# Side-chain swaps in a minibinder against cingulin

The starting design is a helical minibinder of 93 residues, modelled against helices of cingulin from Streptococcus pluranimalium, possibly one domain of that protein.

Target sequence: MDRFDEIQKTLNDLYLEQEQLEDAYWREQKDIDTKENDVNGFYHHLKNQLELQFEEVRSDFQVDEDAVNDGDTFLTLNNHFEIIFDLNHRKFRSSLDQIETLREECEKKYRQKSRDLDEAINHTICKRRQLDSE

Starting design: MEELLSRFEEVLRELKESEEDSEELKAELIDLGDEIRERAKEEGLLSDEEIKEPKEERKEGAKLGWEYIVSAFQTPFLVIRLKRRIRKMRKRR

Co-folded model of the target and the binder:
């Protein structure tokens, strides 16, 4: 195998590595999108269940003969609902922030590897051009 | 029982007011919720239907890091029902 064939093989291997980098990047982005959809769906599911349970308990209190004496209980029910509702929302925001960090890390890793490959490809092309002028 | 309910309410409030995610408070919230359910069953204060655990949501929540919320999301409502049940029992005496 002469020097030209060796350089061309190196270049072809670098193009293959670039394609593999692109495929890995898009698979990771798809996995992150799936996680975001799962977090979003789960948050909204729990939020809806909390609202349904709150209304069910409140309705039960309204038909009870002791409802007037339970004024403190209604205040406590509303306070408890508000706290768990806020905790659910806070977890949702934190989870989305973590997902955004994952996206940023994924993109940074891809850009660094892509730059390294572009440099290697350009270097190899320059070596081929030099050989052609010899 | 009443001491458990009061402690649960205190932990719930502390979690809301905390700017930090306290893993200790989260674990305590889960433990108190489990203890309240067990005690309510032993004392016959709530039916099995009223205490029913959200098993599917607990499994999914664990994968997403949501377990403490799922474990506790029925408990605030159980606390309210238990307080009313105990008051009614005291009025009859």
């Amino acid at each position: 195998m002469d020097r030209f064939d060796e350089i061309q093989k190196t270049l072809n291997d670098l193009y293959l590595e670039q394609e593999q980098l692109e495929d890995a990047y898009w698979r990771e982005q798809k996995d992150i999108d799936t996680k975001e959809n799962d977090v979003n769906g789960f948050y909204h599911h729990l939020k809806n269940q909390l609202e349904l349970q709150f209304e069910e308990v409140r309705s039960d209190f309204q038909v009870d003969e002791d409802a007037v004496n339970d004024g403190d209980t209604f205040l406590t029910l509303n306070n408890h609902f508000e706290i768990i509702f806020d905790l659910n929302h806070r977890k949702f925001r934190s989870s989305l922030d973590q997902i955004e960090t994952l996206r940023e890390e994924c993109e940074k890793k891809y850009r660094q590897k892509s730059r390294d490959l572009d440099e290697a490809i350009n270097h190899t092309i320059c070596k081929r051009r030099q050989l052609d002028s010899e | 029982m009443e001491e458990l309910l009061s402690r649960f309410e205190e932990v719930l409030r502390e979690l809301k007011e905390s700017e930090e995610d306290s893993e200790e408070l989260k674990a305590e919230l889960i433990d108190l919720g489990d203890e309240i359910r067990e005690r309510a069953k032993e004392e016959g204060l709530l039916s099995d239907e009223e205490i029913k655990e959200p098993k599917e949501e607990r499994k999914e929540g664990a994968k997403l890091g949501w377990e403490y919320i799922v474990s506790a999301f029925q408990t605030p409502f159980l606390v309210i029902r238990l307080k009313r049940r105990i008051r009614k029992m005291r009025k009859r005496r």

The binder's fourth helix supplies most of the interface, running from W66, among target F42, Y43 and F92, to basic residues that pair with target aspartates. Its first helix lies along the target from H80 to R90, and its third meets target F42 and H45.

All structures here are computer models, and every effect on binding is calculated from them, not measured. Each step makes swaps in the best design so far, called the parent, and is compared with it.

## S18N and W66F

Binder S18 makes a backbone hydrogen bond with target R90. Binder W66 nestles among target V39, F42, Y43, K91, F92 and S95 and hydrogen-bonds to N88. What do asparagine and phenylalanine do here?

Prediction: Predicted binding is unchanged, so the parent stays. N18 keeps the backbone bond. F66 retains target V39, F42 and K91 and adds L46, but lacks tryptophan's ring NH and loses the N88 bond. In this design, a smaller aromatic ring apparently suffices.

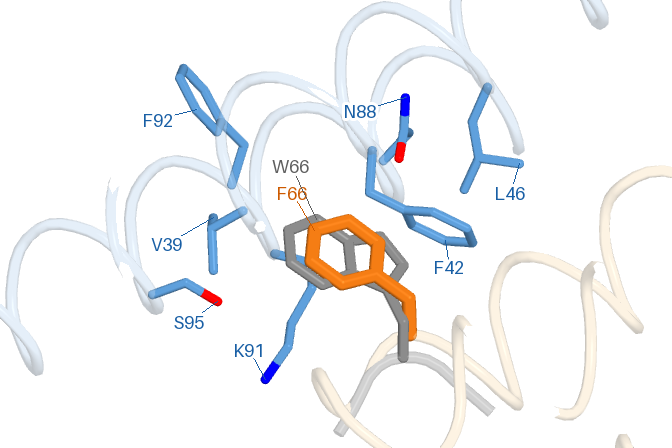
W66F near target F42, N88 and K91, with the old side chain gray, the new one orange and target residues blue. In every panel, a dashed line is a polar contact in that particular model; the text follows the consensus of the predictions, so the two can differ.

## L15M and F77Q

Binder L15 touches target L87 and bonds through the backbone with R90, while binder F77 covers target L50, Q53, F54, V57 and L77. How do methionine and glutamine compare?

Prediction: The pair is predicted to be harmless, though no better, and is not kept. M15 preserves leucine's contacts, whereas Q77 touches only target V57. The large ring at 77 may contribute less than its reach suggests.

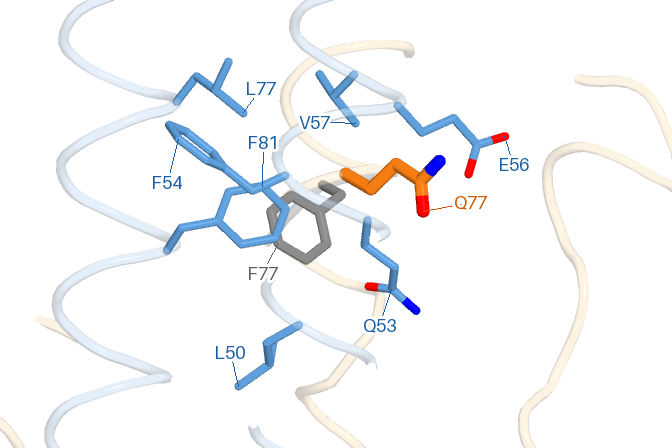
F77Q beside target L50, Q53, F54, V57 and L77.

## W66F and I80P

Binder W66 fills its aromatic pocket, and binder I80 rests against target F61, T76, L77 and H80. What follows from phenylalanine at 66 and proline at 80?

Prediction: Predicted binding is sharply reduced, and no reliable complex emerges. Proline lacks the backbone NH that a helix needs, so it may distort the main binding helix. W66F could share the blame.

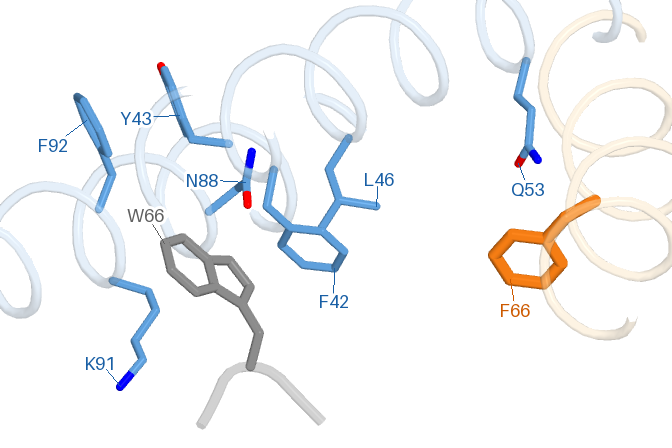
W66F overlaid on the parent's pose, near target F42, Y43 and F92.

## F77V and R90K

Binder F77 spans the patch around target L50, F54 and V57, while binder R90 has no lasting contact with the target. What happens with valine and lysine?

Prediction: Predicted binding is improved, and this design becomes the parent. V77 only grazes target H80, and K90 stays off the interface. The binder shifts, bringing its A72 against target I84, its L78 against target L77, and its F73 into a backbone hydrogen bond with target Q53. Removing the bulky ring may let the helix settle differently, though neither swap is tested alone.

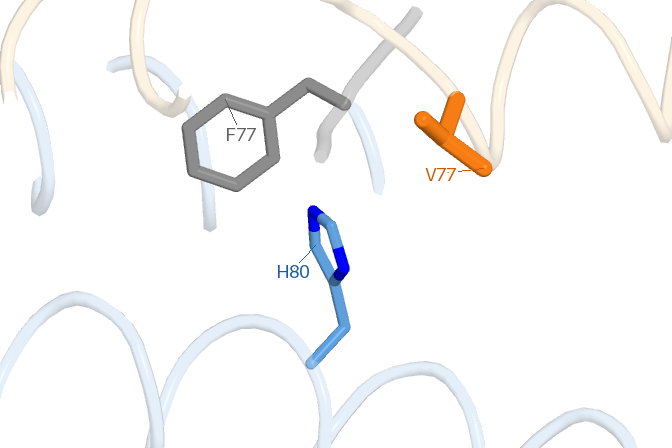
F77V near target H80, with the old binder overlaid on the new pose.

## W66F and P76L

Binder W66 still holds its pocket and its bond to target N88, whereas binder P76 now has no consistent partner. How do phenylalanine and leucine fare?

Prediction: The combination is predicted to be very harmful, leaving no trustworthy pose. This parent may depend on tryptophan more than the starting design does, but the two swaps cannot be separated here.

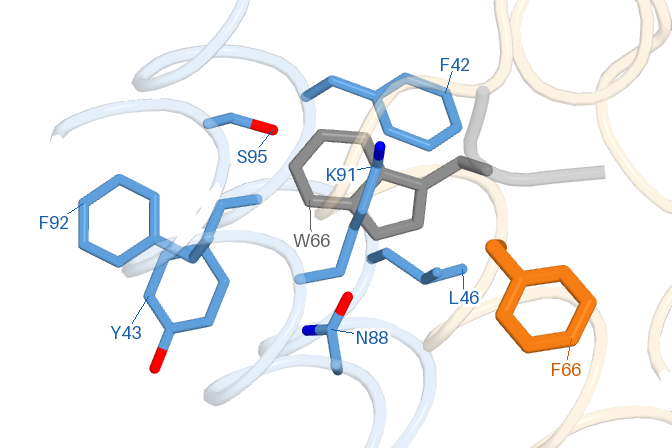
W66F superimposed on the parent's pose, among target F42, N88 and F92.

## L15Y and V79L

Binder L15 lies against target L87 and shares a backbone bond with R90, and binder V79 just brushes target V57. What comes of enlarging both?

Prediction: Predicted binding is greatly reduced, and the model cannot place the binder with confidence. A rigid tyrosine may not fit where flexible methionine does, or L79 may crowd its neighbours. There are no contacts to decide between these explanations.

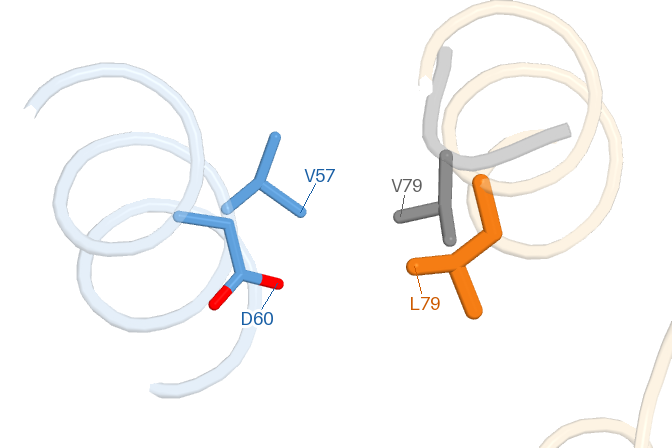
V79L overlaid on the parent's pose, near target V57 and D60.

## E57Q and Y68F

Binder E57 leans on target H45 and hydrogen-bonds to it, while binder Y68 skims target K91. What is the effect of removing one's charge and the other's hydroxyl?

Prediction: Predicted binding is reduced. Q57 leaves target H45 for F42, F68 makes no stable contact, and binder F73 loses its backbone bond to target Q53. Giving up the histidine contact altogether may be part of the cost.

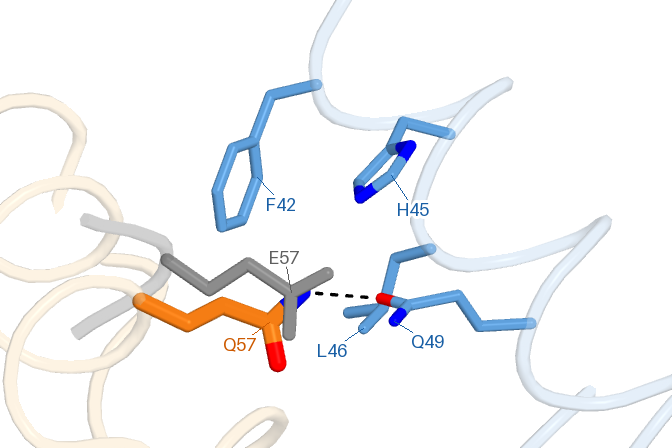
E57Q beside target F42 and H45.

## E57I and F73M

Binder E57 pairs with target H45, and binder F73 lies across target L46, Q49, L50 and Q53. How do isoleucine and methionine perform?

Prediction: The swaps leave predicted binding essentially unchanged, and the parent stands. In a shifted pose, I57 touches target F42 and H45, while M73 keeps L46, Q49 and L50. Nonpolar contact seems able to stand in for both the hydrogen bond at 57 and the ring at 73.

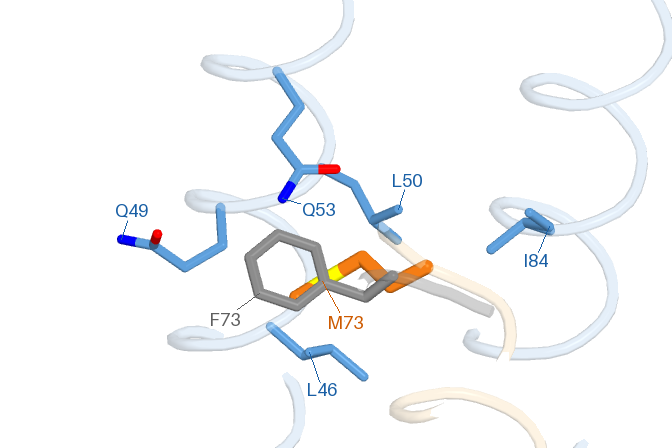
F73M beside target L46, Q49, L50 and Q53.

## G61L and L64V

Binder G61 is only just in reach of target F42, and binder L64 sits against target D38, V39 and F42. What if 61 grows while 64 shrinks?

Prediction: The pair is predicted to be harmful. L61 reaches target F42 and L46, but V64 gives up D38 and V39, despite adding a backbone bond with K91. The pose moves, breaking the bond from binder W66 to target N88 and the salt bridge from binder K16 to target D86. The new packing probably displaces better contacts.

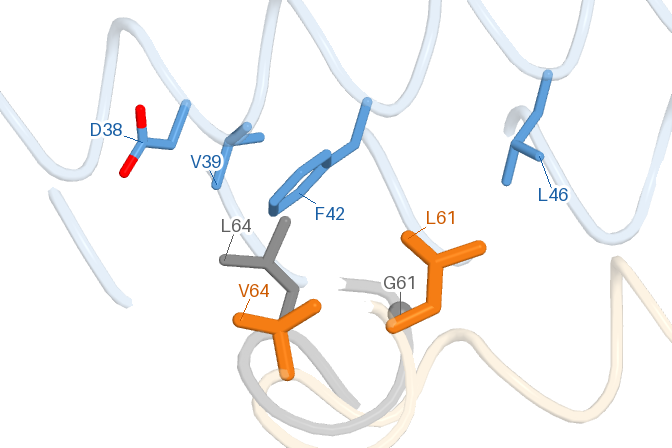
L64V and G61L near target D38, V39, F42 and L46.

## V77A and L78V

Binder V77 lightly touches target H80, and binder L78 contacts target L77 and H80. What does trimming both do?

Prediction: Predicted binding is reduced. The binder repositions, with A77 grazing target Q53 and V57 and V78 losing steady contact. Binder L82 also leaves target F61. Together, the shorter side chains may leave this stretch underfilled.

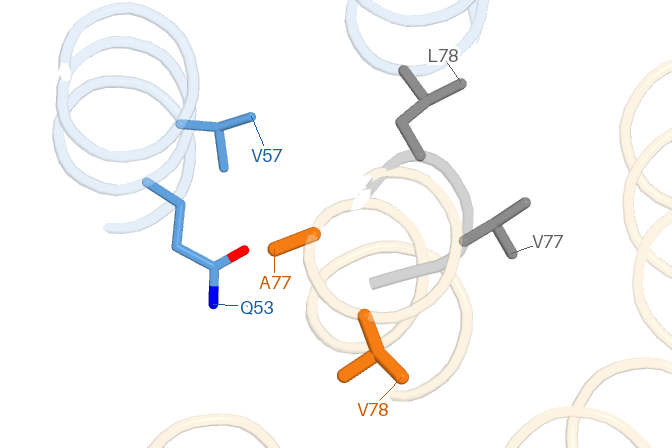
L78V and V77A with target Q53 and V57, the old binder overlaid on the new pose.

## S18Y and L64I

Binder S18 has its backbone bond with target R90, and binder L64 meets target D38, V39 and F42. How do tyrosine and isoleucine fit?

Prediction: These swaps are predicted to be harmful. The pose shifts, Y18 scarcely reaches target R90, and I64 keeps only F42. Like valine, isoleucine branches close to the backbone and misses target D38 and V39, so leucine's shape may matter, although Y18 could also contribute.

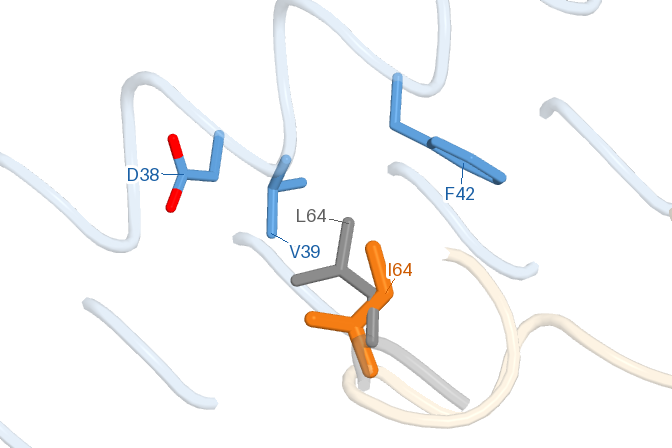
L64I beside target D38, V39 and F42.

## E57Q and W66F

Binder E57 hydrogen-bonds to target H45, and binder W66 to target N88 from within its pocket. What results from glutamine and phenylalanine together?

Prediction: Predicted binding is severely reduced, with no dependable pose. Each swap has cost its hydrogen bond in an earlier step, and losing both may loosen this end of the interface.

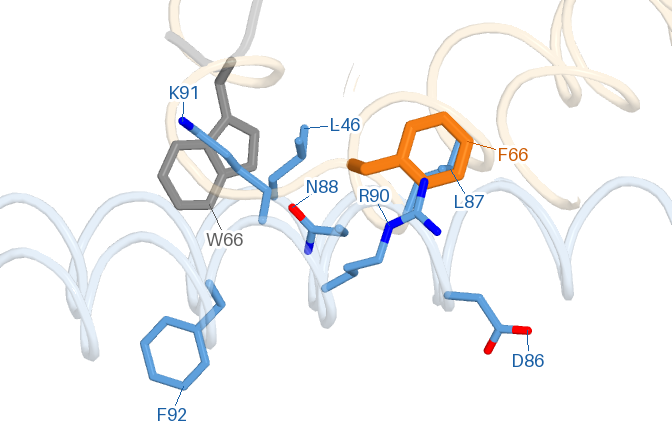
W66F placed on the parent's pose, near target L46, N88, K91 and F92.

## I69H and R85K

Binder I69 tucks against target L87, N88 and K91, and binder R85 forms a salt bridge with target D70. What do histidine and lysine bring?

Prediction: The pair is predicted to be strongly harmful. H69 keeps those neighbours and adds a hydrogen bond to the backbone of target L87, but K85 loses the salt bridge. As the pose shifts, binder W66 parts from target V39, N88 and S95. One new bond apparently cannot offset these losses.

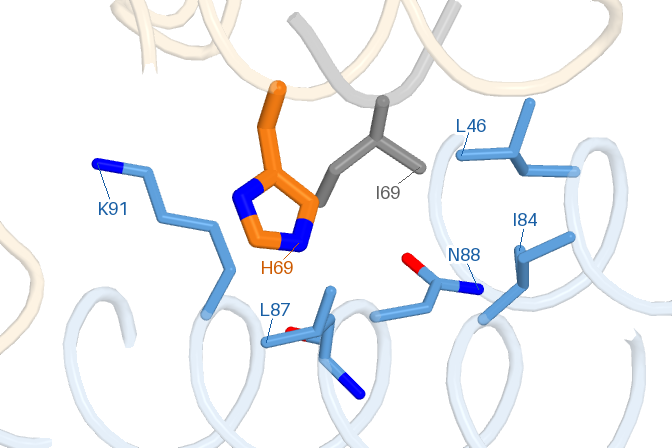
I69H among target L87, N88 and K91.

## G61I and F73N

Binder G61 makes glancing contact with target F42, while binder F73 covers target L46, Q49, L50 and Q53. How does the interface respond to isoleucine and asparagine?

Prediction: Predicted binding is reduced. I61 meets target F42, and N73 bonds to target N88 but keeps only L50 of its old partners. In the altered pose, binder E60 comes off target F42. Asparagine is probably too short and polar for a leucine-lined patch, and bulk at 61 may push the third helix aside.

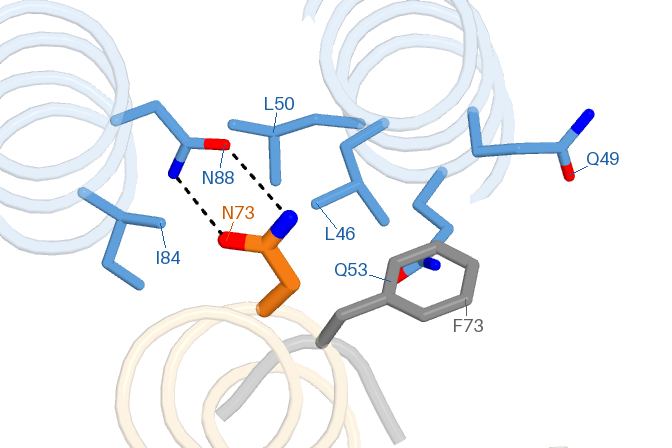
F73N near target L46, L50 and N88.

## R13A and K16Y

Binder R13 grazes target I83. Binder K16 rests on the same residue, forms a salt bridge with target D86 and has a backbone bond with target R90. What changes with alanine and tyrosine?

Prediction: Predicted binding is effectively unchanged, so neither swap carries forward. A13 makes no regular contact. Y16 keeps target I83 and R90, hydrogen-bonds to D86 and adds L87, while binder L15 and S18 each lose a contact. The gains and losses seem to cancel.

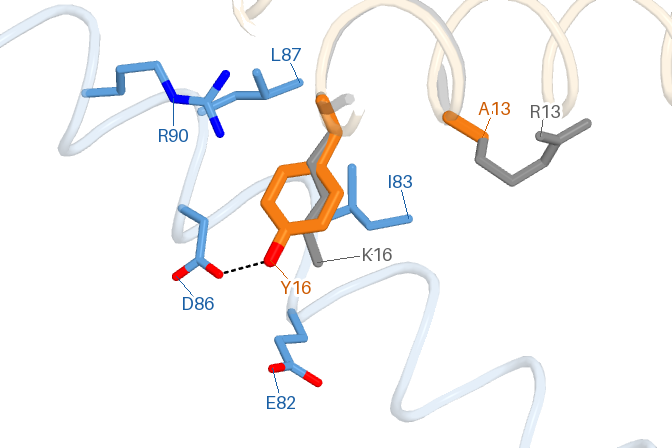
K16Y and R13A near target I83, D86, L87 and R90.

## D21E and G65H

Binder D21 has a salt bridge with target R90, and binder G65 just reaches target K91. What happens when both loop residues grow?

Prediction: A large reduction in binding is predicted. E21 switches to target K91, H65 lands on target F42, and the binder moves, pulling its E57 off target H45 and its E60 off F42. The turn before the fourth helix may need glycine's flexibility, though E21 could also drive the shift.

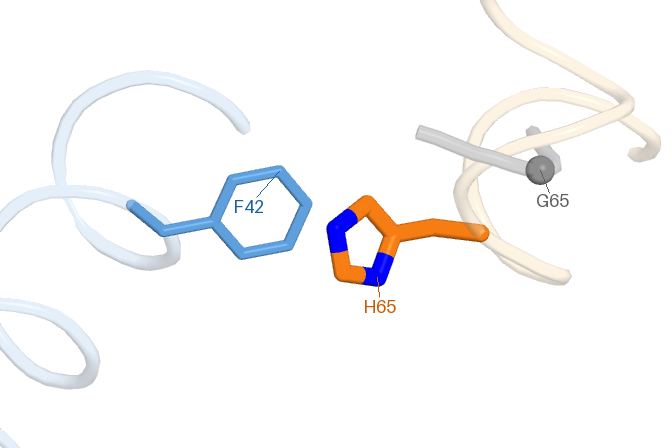
G65H beside target F42, with the old binder overlaid on the new pose.

## S18A and P76L

Binder S18 bonds with target R90 through the backbone, and binder P76 has no steady partner. How do alanine and leucine do?

Prediction: The swaps are predicted to be helpful, and this design becomes the parent. A18 keeps the backbone bond, while L76 fits against target H80, F81 and I84. The pose adjusts, placing binder V77 on target Q53. Leucine plausibly fills a nonpolar patch and steadies the helix, although S18A may contribute. Its earlier pairing with W66F fares very differently, so any benefit may depend on keeping tryptophan.

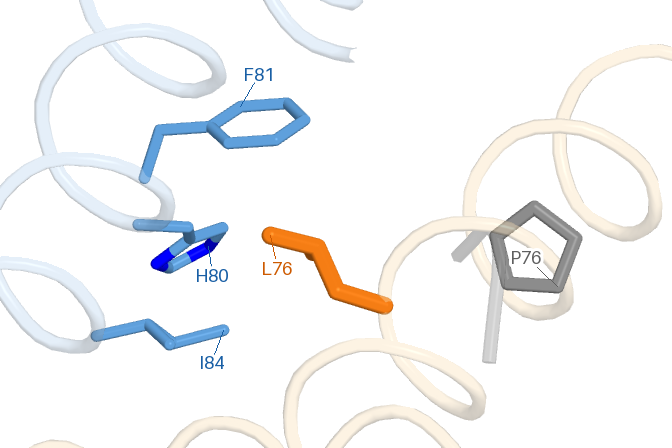
P76L beside target H80, F81 and I84.

## W66F and R87K

Binder W66 retains its pocket and its bond to target N88, while binder R87 only brushes target D70. What is the result of phenylalanine and lysine?

Prediction: Predicted binding is drastically reduced, and no credible pose appears. With R87 so lightly engaged, W66F is the likelier cause. It is tolerated once, in the starting design, but accompanies a large loss in every other pairing.

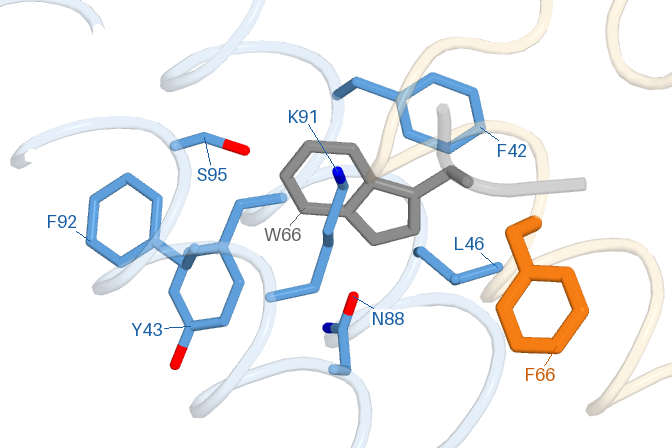
W66F overlaid on the parent's pose, among target F42, Y43, N88 and F92.

## The resulting design

The best design carries S18A, P76L, F77V and R90K. Its predicted binding is improved over the start, and its interface is modelled with confidence.

Final sequence: MEELLSRFEEVLRELKEAEEDSEELKAELIDLGDEIRERAKEEGLLSDEEIKEPKEERKEGAKLGWEYIVSAFQTLVLVIRLKRRIRKMKKRR

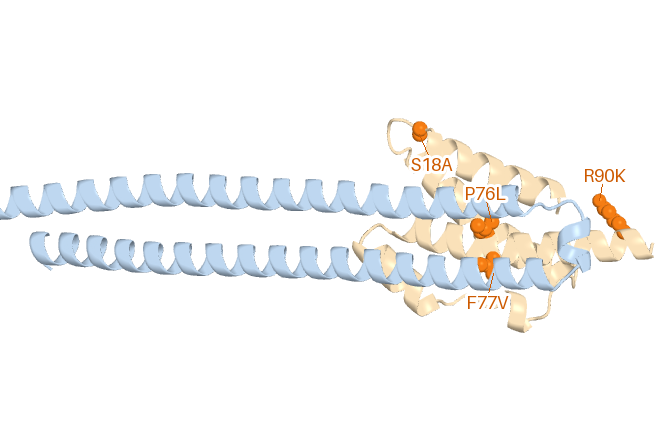
The whole final complex, with the target pale blue, the binder pale orange and side chains that differ from the start as orange spheres.

## What this target wants

The predictions favor nonpolar side chains along the binder's fourth helix. Tryptophan at 66 suits the pocket of target F42, Y43 and F92 while bonding to N88. Isoleucine at 69 and phenylalanine or methionine at 73 continue that surface. Leucine at 76 covers target H80, F81 and I84, beside a modest valine at 77.

Around this core, the models favor binder L64 against target V39 and F42, and a residue at 57 that stays on target H45. Binder position 16 can meet target D86 with lysine or tyrosine, and a small residue at 18 preserves the backbone bond with target R90.

The predictions argue against proline at binder position 80, bulk at glycines 61 and 65, valine or isoleucine at 64, asparagine at 73, histidine at 69, tyrosine at 15 or 18, and shrinking W66. Because every swap comes with a partner, these single-position preferences remain inferences.